# Mutations at the interface of a nanobody designed against a *Pseudoalteromonas* DUF3775 protein

The target was a DUF3775 domain-containing protein from *Pseudoalteromonas*, and the sequence used may represent a single domain of it. The site comprised helical surfaces and neighbouring loops, with exposed hydrophobic side chains lying near several acidic ones.

Target sequence: MNKQQALAEFVTFGPHKAQALNILLSDNSAVSLAISKAMLSVVLAKYLSGEIDEDELENWAGFVELRDEVDCTLIEDYLYALNNPELMGGINLDSIGNMLKLIKG

Starting nanobody (VHH, 124 residues): QVQLVESGGGLVQTGDSLRLSCAASGRTSSIFLMGWFRQAPGKERELVAAIFSSSGRTYYADFAKGRFTISRDNAKNMLYLRMSSLKPEDTAVYYCAAISPLGLSGSLREITYWGQGTQVTVSS

In silico complex, binder last:
Amino acid sequence: MNKQQALAEFVTFGPHKAQALNILLSDNSAVSLAISKAMLSVVLAKYLSGEIDEDELENWAGFVELRDEVDCTLIEDYLYALNNPELMGGINLDSIGNMLKLIKG
Amino acid sequence: QVQLVESGGGLVQTGDSLRLSCAASGRTSSIFLMGWFRQAPGKERELVAAIFSSSGRTYYADFAKGRFTISRDNAKNMLYLRMSSLKPEDTAVYYCAAISPLGLSGSLREITYWGQGTQVTVSS
């Protein structure tokens, strides 16, 4: 996989994340990824299924917000809430389920 | 702002077991993920295993599955790699790495910290 594919794999907790991490940490070339609402939906669904826990989701939100490689413009309102979870009454099954409904319309 | 020091490497025989340790110090509260990488002479550095700090979720390279176990002692800020059934092809310098993004903007490389490595040599 190329570096852009590796970044997408890593930030969505994909099945090849070990290979992706290796590529991302070994290759110094520039890369940019815009996180779509679809990609955010994948991450939220993994939280709801228990594949990732609350701490992983919080850390993910802080991680992607501040990376040069990641453009969060398309999801900025959702990301703001994830980085300020008191605004939703915390990160839990109810608040994240509601967020996913809003994204899907 | 995170310092990593590996230990536990050495010369062992095929079939032996070995436990590597990595002591983390500095701003360790922001560590998101830790891992072990290795680099054999003339080869590219490759991931061996990684562990997420909060969940303890682990990832392994295919060659490590079933033979290597990554673990972490959060109270001591220690990362371990237990290697069993060692083979000559496991000979490499093993590096500890940490991704620590706490409040820092920048690239993934700028928030990734590396130890200086520990040599593991497996003789036939």

Residues were numbered sequentially along each chain, without an antibody numbering scheme. All structures and all effects on binding described here came from computation rather than experiment.

In the starting model, the binder's CDR1 lay against target L21 and N59, and CDR2 met target F13, K17 and an acidic patch around E56. CDR3 covered target F63 and ran alongside L66 to E69, while framework residues leaned on target A18, N22 and L25. Each variant was made from, and compared with, the best design up to that point, termed the baseline.

## 1. F52->Y/S53->G/S105->G

In CDR2, binder F52 rested against target F13, and binder S53 had no steady contact. Binder S105, in CDR3, only grazed target L66 and R67. Through these three mutations, predicted affinity rose, and the variant became the baseline.

Binder Y52 kept the aromatic contact with target F13, and the glycines engaged the target no more than the serines had. Elsewhere, binder F32 gained contact with target F63. Glycine permits backbone angles that other residues disfavor, so the loops may have settled more comfortably, although no single mutation could be credited.

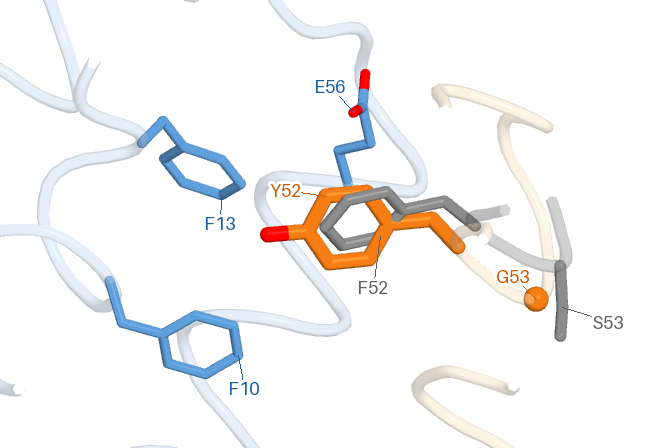
Binder F52->Y/S53->G near target F10, F13 and E56, with old side chains in gray, new ones in orange and target residues in blue. Here and below, any dashes link polar atoms that lie close in one sampled model; the discussion ignores those that don't recur across predictions.

## 2. P101->L

Binder P101, in CDR3, made only marginal contact with target R67 in the baseline. With P101->L in place, the binder was predicted to bind far more weakly, and the mutation was discarded.

No reliable bound arrangement was obtained. Because the proline touched so little, its value may have lain in its ring, which restricts the backbone and could have held CDR3 in shape.

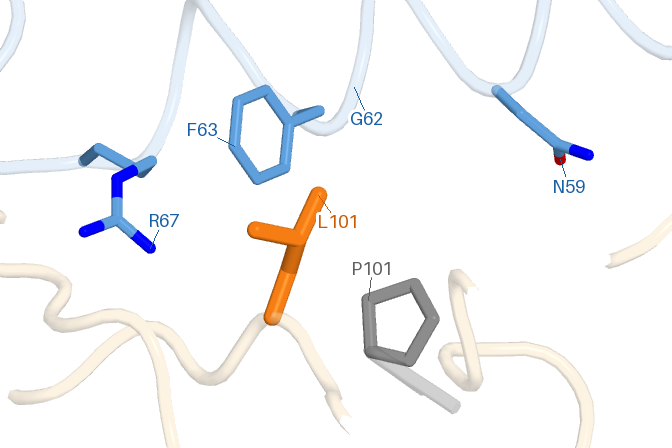
Binder P101->L with target N59, G62, F63 and R67.

## 3. P101->I

The same proline, at the edge of target R67, was replaced by the β-branched isoleucine. Computed binding was far weaker, and the baseline stood.

Again the binder could not be placed with confidence. Isoleucine limits backbone freedom more than leucine does, but it cannot reproduce proline's ring. Both results suggested that hydrophobic bulk was no substitute for that geometry.

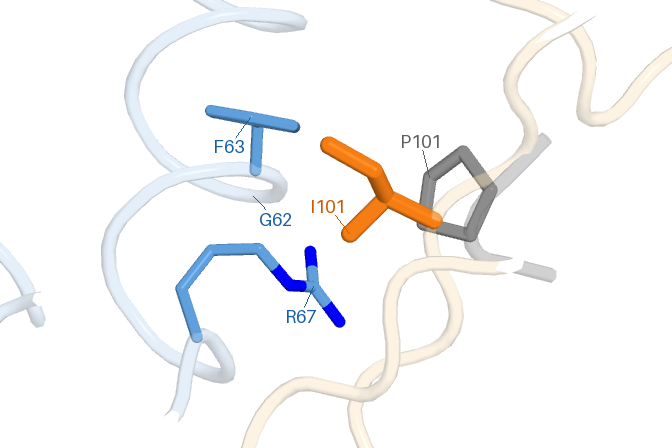
Binder P101->I, overlaid on the baseline pose, with target G62, F63 and R67.

## 4. S55->Q/R57->E/P101->G

In CDR2, binder S55 lay against target E56 and hydrogen-bonded to it. Binder R57 formed a salt bridge with that glutamate and a hydrogen bond to the backbone of target E51, while binder P101 skimmed target R67. These mutations lowered predicted affinity sharply and were not kept.

The binding mode became uncertain. Reversing the charge at binder position 57 would set one carboxylate against another, and glycine at 101 would loosen CDR3. Either could have been enough, and the glutamine's role was unresolved.

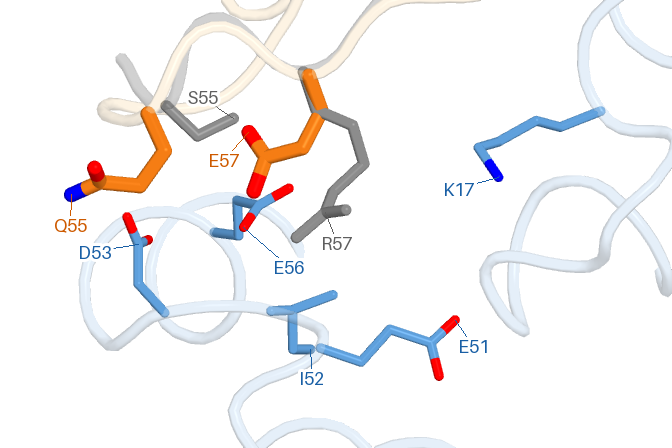
Binder R57->E/S55->Q, overlaid on the baseline pose, with target K17, E51, I52, D53 and E56.

## 5. L33->K/P101->D/R109->Q

Binder L33, in CDR1, made a hydrophobic contact with target L21. In CDR3, binder P101 brushed target R67, and binder R109 lay against target N28 and hydrogen-bonded to it. Carrying all three mutations, the binder fell far short of the baseline in predicted binding, and the set was dropped.

No dependable model of the complex emerged. Losing the proline could have sufficed, though a charged lysine would also be a poor partner for target L21. Little could be inferred about R109->Q.

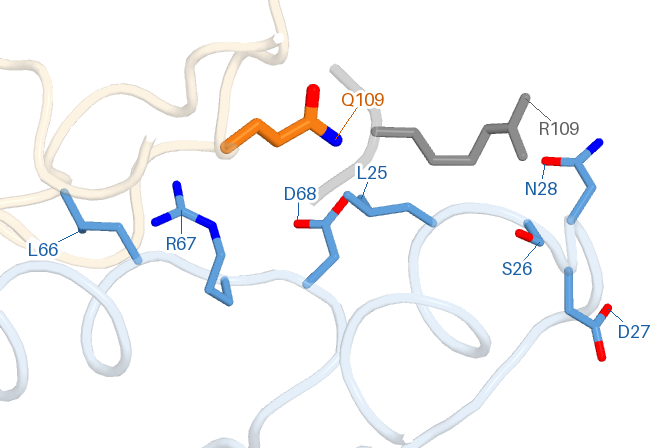
Binder R109->Q, overlaid on the baseline pose, with target L25, S26, D27, N28, L66, R67 and D68.

## 6. G105->Y/R109->W

Two CDR3 positions received aromatic side chains: binder G105, which lightly touched target L66 and R67, and binder R109, the hydrogen-bond partner of target N28. Computed binding was essentially unaltered, so the baseline was retained.

Binder Y105 rested on target L66, and binder W109 spread across target L25, S26, D27 and N28. The hydrogen bond to target N28 disappeared, as did the contact between binder S54 and target D55. The added packing may have offset these losses. These positions evidently had room for large rings, at least as a pair, but filling it brought no net gain.

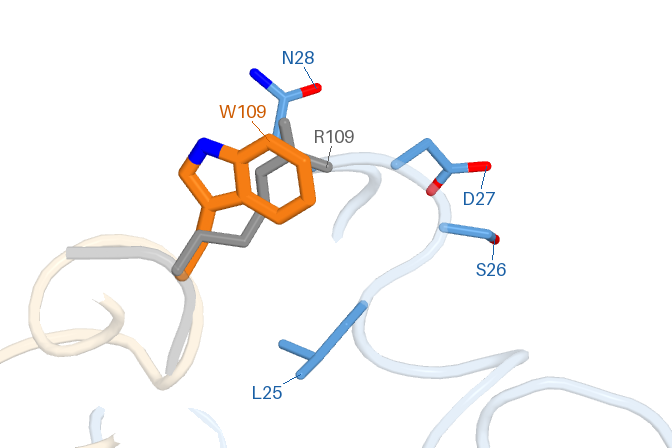
Binder R109->W with target L25, S26, D27 and N28.

## 7. G106->S/T112->A

Binder G106, in CDR3, used its backbone to hydrogen-bond with target R67 and with the backbones of target L66 and D68. Binder T112, later in the loop, was only just in reach of target L25. With this pair of mutations, predicted affinity fell, and neither was carried forward.

Binder S106 kept the backbone bonds to target R67 and D68 and added a side-chain bond to D68, but lost the link to L66. Binder A112 sat against target L25. Nearby bonds were reshuffled: binder L104 and S107 lost theirs to target R67 and D68, respectively, while binder P101 gained one to target R67 and binder S107 one to target E69. In CDR2, binder S55 packed less against target E56, and binder S54 bonded to target D55. A side chain at 106 may have distorted the close backbone pairing, though the alanine's share was unknown.

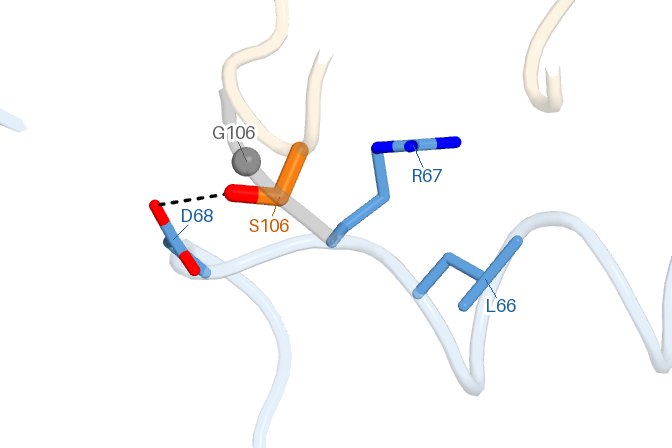
Binder G106->S with target L66, R67 and D68.

## 8. F32->G

The ring of binder F32, in CDR1, lay against target F10, N59 and F63. With F32->G in place, the modelled binder underperformed the baseline, and the phenylalanine was kept.

Glycine retained only a faint contact with target N59. Binder S55 lost its packing against target E56, and binder L104 and G106 lost backbone bonds to target R67 and L66, respectively. New bonds from binder S54 to target D55 and from binder G105 to target R67 evidently did not compensate. Removing the ring probably left the target's aromatic patch poorly covered.

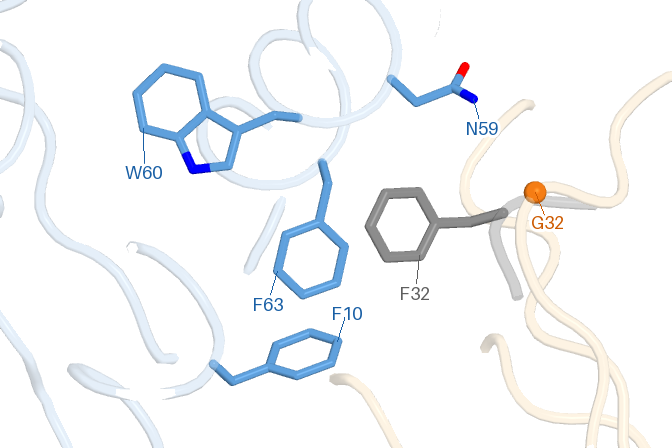
Binder F32->G with target F10, N59, W60 and F63.

## 9. G103->S/S107->V/R109->L

All three positions lay in CDR3. Binder G103 grazed target L66, the backbone of binder S107 bonded to target D68, and binder R109 contacted and hydrogen-bonded to target N28. The calculation gave far weaker binding, and the variant was set aside.

The binder had no well-defined placement, so contacts could not explain the result. Serine might have restricted a turn at 103, and two hydrophobic side chains might have suited the target's polar loops poorly. Loss of the arginine was an incomplete explanation, since variant 6 had tolerated it.

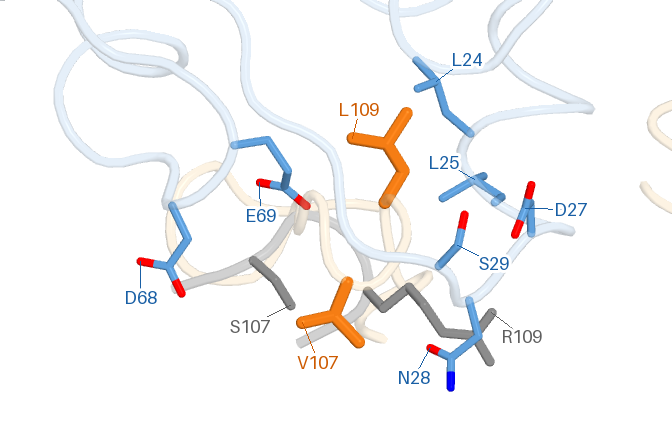
Binder R109->L/S107->V, overlaid on the baseline pose, with target L24, L25, D27, N28, S29, D68 and E69.

## 10. L33->E

Binder L33, the CDR1 neighbour of target L21, was exchanged for an acidic residue. This mutation reduced predicted affinity and was not adopted.

Binder E33 formed a salt bridge with target K17 but gave up the contact with target L21. Binder S54 and S55 lost packing against target D55 and E56, with S54 bonding to target D53 instead, and the backbone bond to target R67 passed from binder L104 to G105. The salt bridge apparently did not repay the lost hydrophobic contact and the cost of stripping water from a carboxylate.

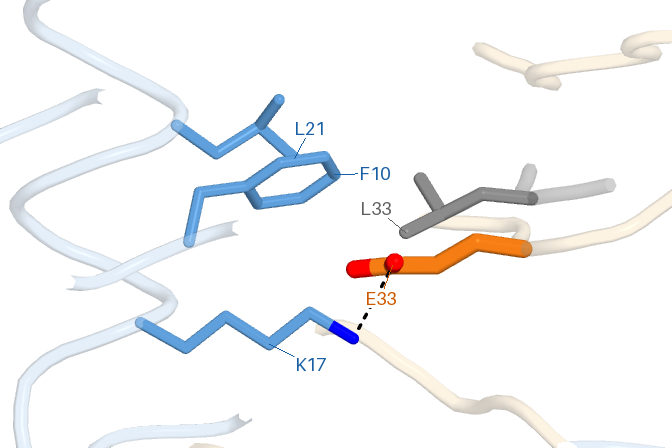
Binder L33->E with target F10, K17 and L21.

## 11. L33->P/L104->R/L108->D

Binder L33 touched target L21, and the backbone of binder L104, in CDR3, bonded to target R67. Binder L108 nestled among target L24, L25 and F63, with its backbone bonded to target E69. With these mutations in place, predicted binding was far below the baseline's, and all were rejected.

No trustworthy pose was found. Aspartate at 108 would put a charge in a hydrophobic hollow near acidic target residues, making it a plausible cause. However, proline could also have distorted the end of CDR1, and the new arginine could have been repelled by target R67.

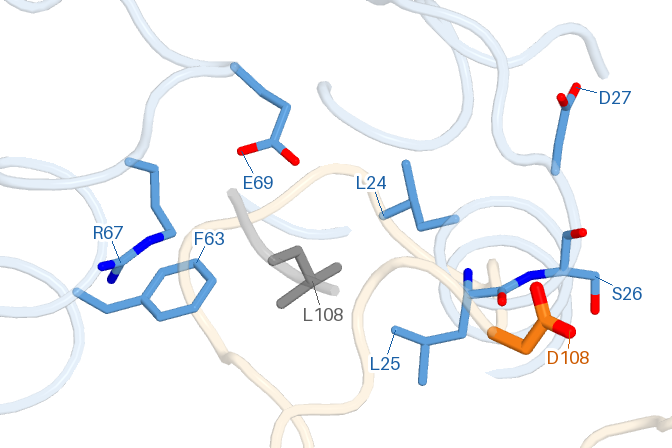
Binder L108->D, overlaid on the baseline pose, with target L24, L25, S26, D27, F63, R67 and E69.

## 12. S55->A/I99->E

Binder S55 hydrogen-bonded to target E56, and binder I99, at the start of CDR3, lay at the fringe of target L21 and F63. Computed binding weakened greatly, leaving the baseline unchanged.

The complex could not be modelled with confidence. Alanine lacked the hydroxyl needed for the bond to target E56, while glutamate brought a charge close to a hydrophobic surface. The two effects were not separated.

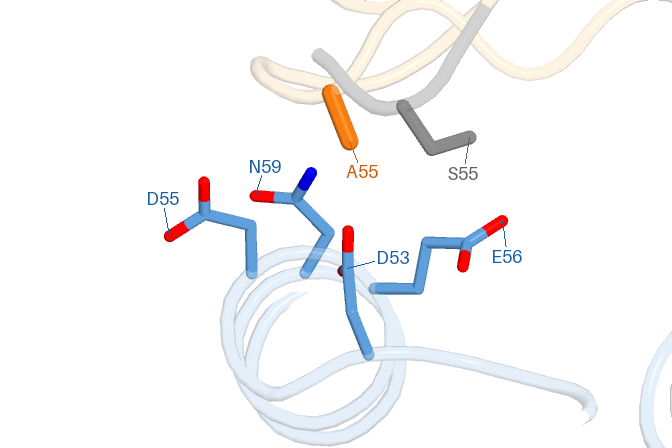
Binder S55->A with target D53, D55, E56 and N59.

## 13. P101->L/G106->S

This variant altered both binder P101, which skimmed target R67, and binder G106, whose backbone paired with target L66 to D68. Together, the mutations caused a steep fall in predicted affinity and were discarded.

The bound arrangement was again uncertain. P101->L had produced a large loss on its own, so the serine's contribution could not be judged, beyond its failure to rescue the leucine.

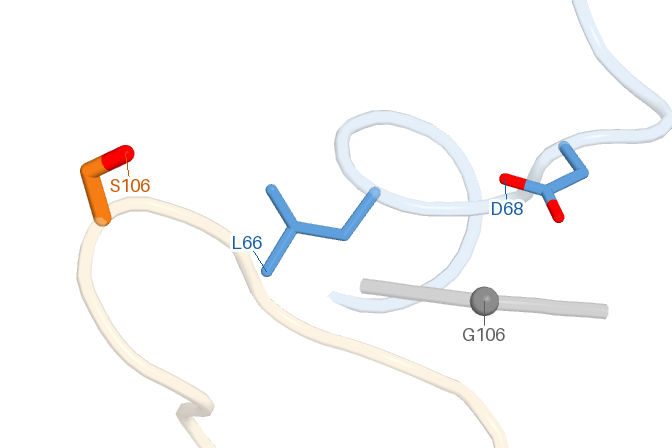
Binder G106->S, overlaid on the baseline pose, with target L66 and D68.

## 14. F32->L/G103->N/G106->P

Binder F32 covered target F10, N59 and F63, binder G103 brushed target L66, and binder G106 made backbone bonds with target L66, R67 and D68. So modified, the binder was predicted to underperform the baseline by a wide margin, and the variant was dropped.

No credible pose resulted. Proline has no backbone NH to donate and fixes the local conformation, which could have disrupted the pairing at 106. Loss of the ring at 32 and of the glycine at 103 may also have contributed.

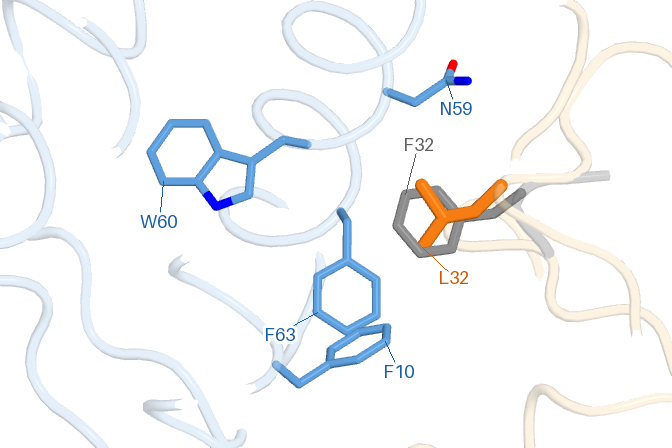
Binder F32->L with target F10, N59, W60 and F63.

## 15. S107->T

Binder S107, in CDR3, hydrogen-bonded through its backbone to target D68. Tighter binding was computed for S107->T, and this variant became the new baseline.

Binder T107 lay against target E69, and the backbone bond to target D68 was no longer seen. Threonine keeps serine's hydroxyl and adds a methyl group, which may have improved the fit against the glutamate while preserving polarity. Valine, similar in shape but nonpolar, had appeared only among the mutations of variant 9 and so offered no clean comparison.

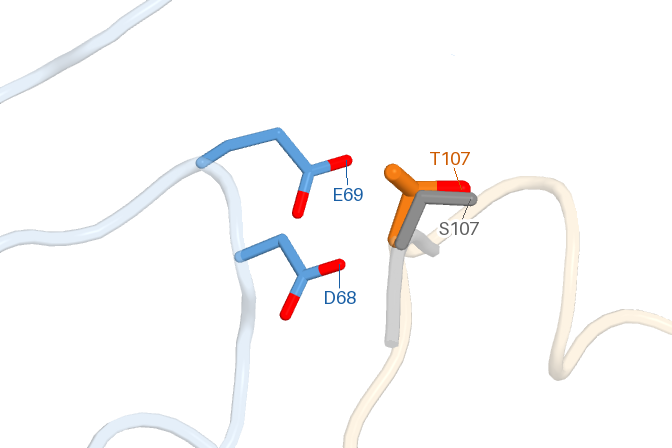
Binder S107->T with target D68 and E69.

## 16. G106->S

Binder G106, still backbone-bonded to target L66, R67 and D68, was mutated alone, now with threonine beside it. Through this single mutation, predicted affinity dropped steeply, and the glycine was retained.

The binder could no longer be positioned reliably. This isolated the cost of the serine and suggested that the loop needed glycine's small size or backbone freedom. Why the loss had been milder in variant 7, which had serine at 107 and alanine at 112, remained unclear.

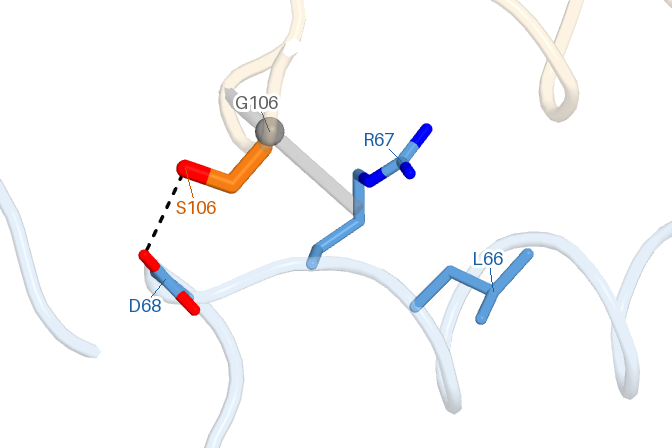
Binder G106->S with target L66, R67 and D68.

## 17. F32->Y/L104->G

Binder F32 rested on target F10, N59 and F63, whereas binder L104 engaged target R67 through its backbone. With F32->Y/L104->G in place, the binder was predicted to outbind the baseline, which it replaced.

Binder Y32 stayed against target N59 and F63, though no longer F10, and binder G104 preserved the backbone bond to target R67. The leucine side chain thus appeared dispensable, and its removal may have eased the loop's fit. The contacts did not explain the gain, nor could it be assigned to either mutation.

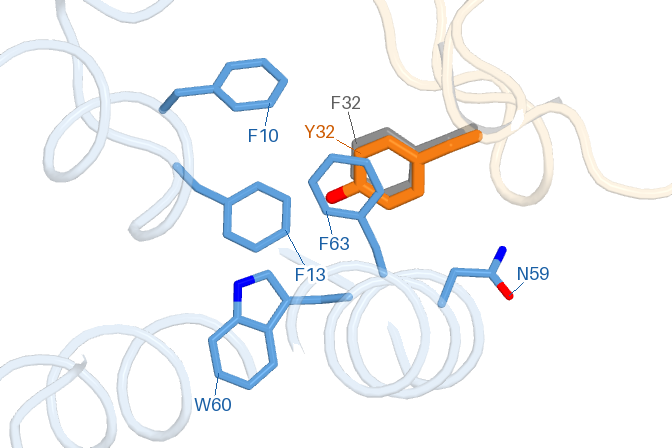
Binder F32->Y with target F10, F13, N59, W60 and F63.

## 18. P101->L/I111->L

Binder P101 still made only slight contact with target R67, while binder I111, also in CDR3, lay against target F63 and R67. Computed binding was far weaker, and neither mutation was kept.

No convincing model of the complex was obtained. The result matched every earlier replacement of the proline, suggesting that the revised loop still depended on it. Any effect of I111->L was masked.

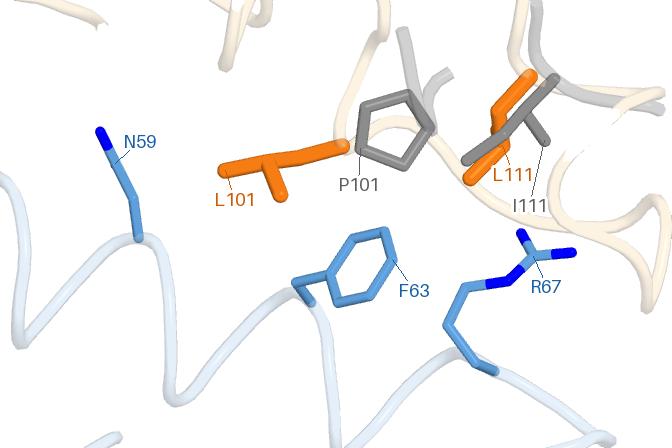
Binder P101->L/I111->L with target N59, F63 and R67.

## 19. G106->S/E110->D/I111->L

In this baseline, binder G106 made backbone bonds to target R67 and D68. Binder E110 sat close to the like-charged target D68, and binder I111 contacted target F63 and R67. These mutations lowered predicted affinity greatly, and the baseline stood.

Binder S106 lay against target D68 and bonded to it through both backbone and side chain, but lost the bond to target R67. The shorter binder D110 made no steady contact, and binder L111 kept target R67 but lost F63. Binder R109 also lost a hydrogen bond to the backbone of target L25. Any relief of charge repulsion was apparently outweighed, with the serine a likely contributor given variant 16.

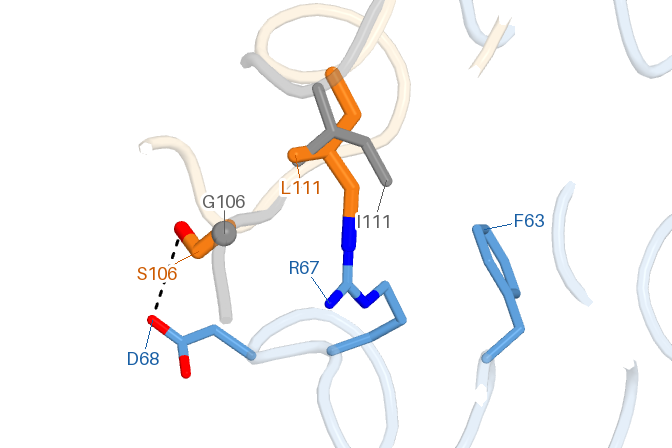
Binder G106->S/I111->L with target F63, R67 and D68.

## Final design

The best design was variant 17, which carried F32->Y/F52->Y/S53->G/L104->G/S105->G/S107->T relative to the start. Its predicted binding was far stronger than that of the starting nanobody, and its interface was modelled with confidence.

Final sequence: QVQLVESGGGLVQTGDSLRLSCAASGRTSSIYLMGWFRQAPGKERELVAAIYGSSGRTYYADFAKGRFTISRDNAKNMLYLRMSSLKPEDTAVYYCAAISPLGGGGTLREITYWGQGTQVTVSS

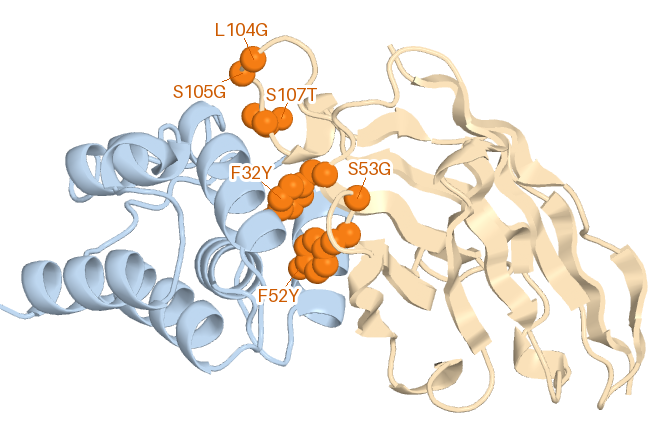
The final complex, with the target in pale blue, the binder in pale orange and side chains that differ from the start as orange spheres.

## What the predictions favored at this site

The predictions favored hydrophobic cover for the target's exposed nonpolar surface. Binder L108 sat among target F10, L24, L25 and F63, supported by binder I111 on target F63 and by framework F37 and W114 on target L25, although none of these was mutated alone. Aromatic rings suited binder position 32, against target N59 and F63, and position 52, against target F13. At binder position 33, leucine was preferred to glutamate despite the salt bridge that glutamate offered.

CDR3 appeared to depend as much on backbone shape as on side chains. The predictions favored proline at binder position 101 and glycine at 106, where the loop paired with target R67 and D68. Glycines at 104 and 105 were compatible with improved designs, and threonine at 107 bettered serine, lying against target E69. Around the acidic target E56, the best model kept binder R57 as a salt-bridge partner and a small polar serine at binder position 55, though neither was tested in isolation.

The changes to avoid, according to the predictions, were replacing binder P101, adding a side chain at 106, stripping the side chain from 32 and placing charge against the hydrophobic patch. Extra aromatic bulk at binder positions 105 and 109 was tolerated but brought no predicted benefit.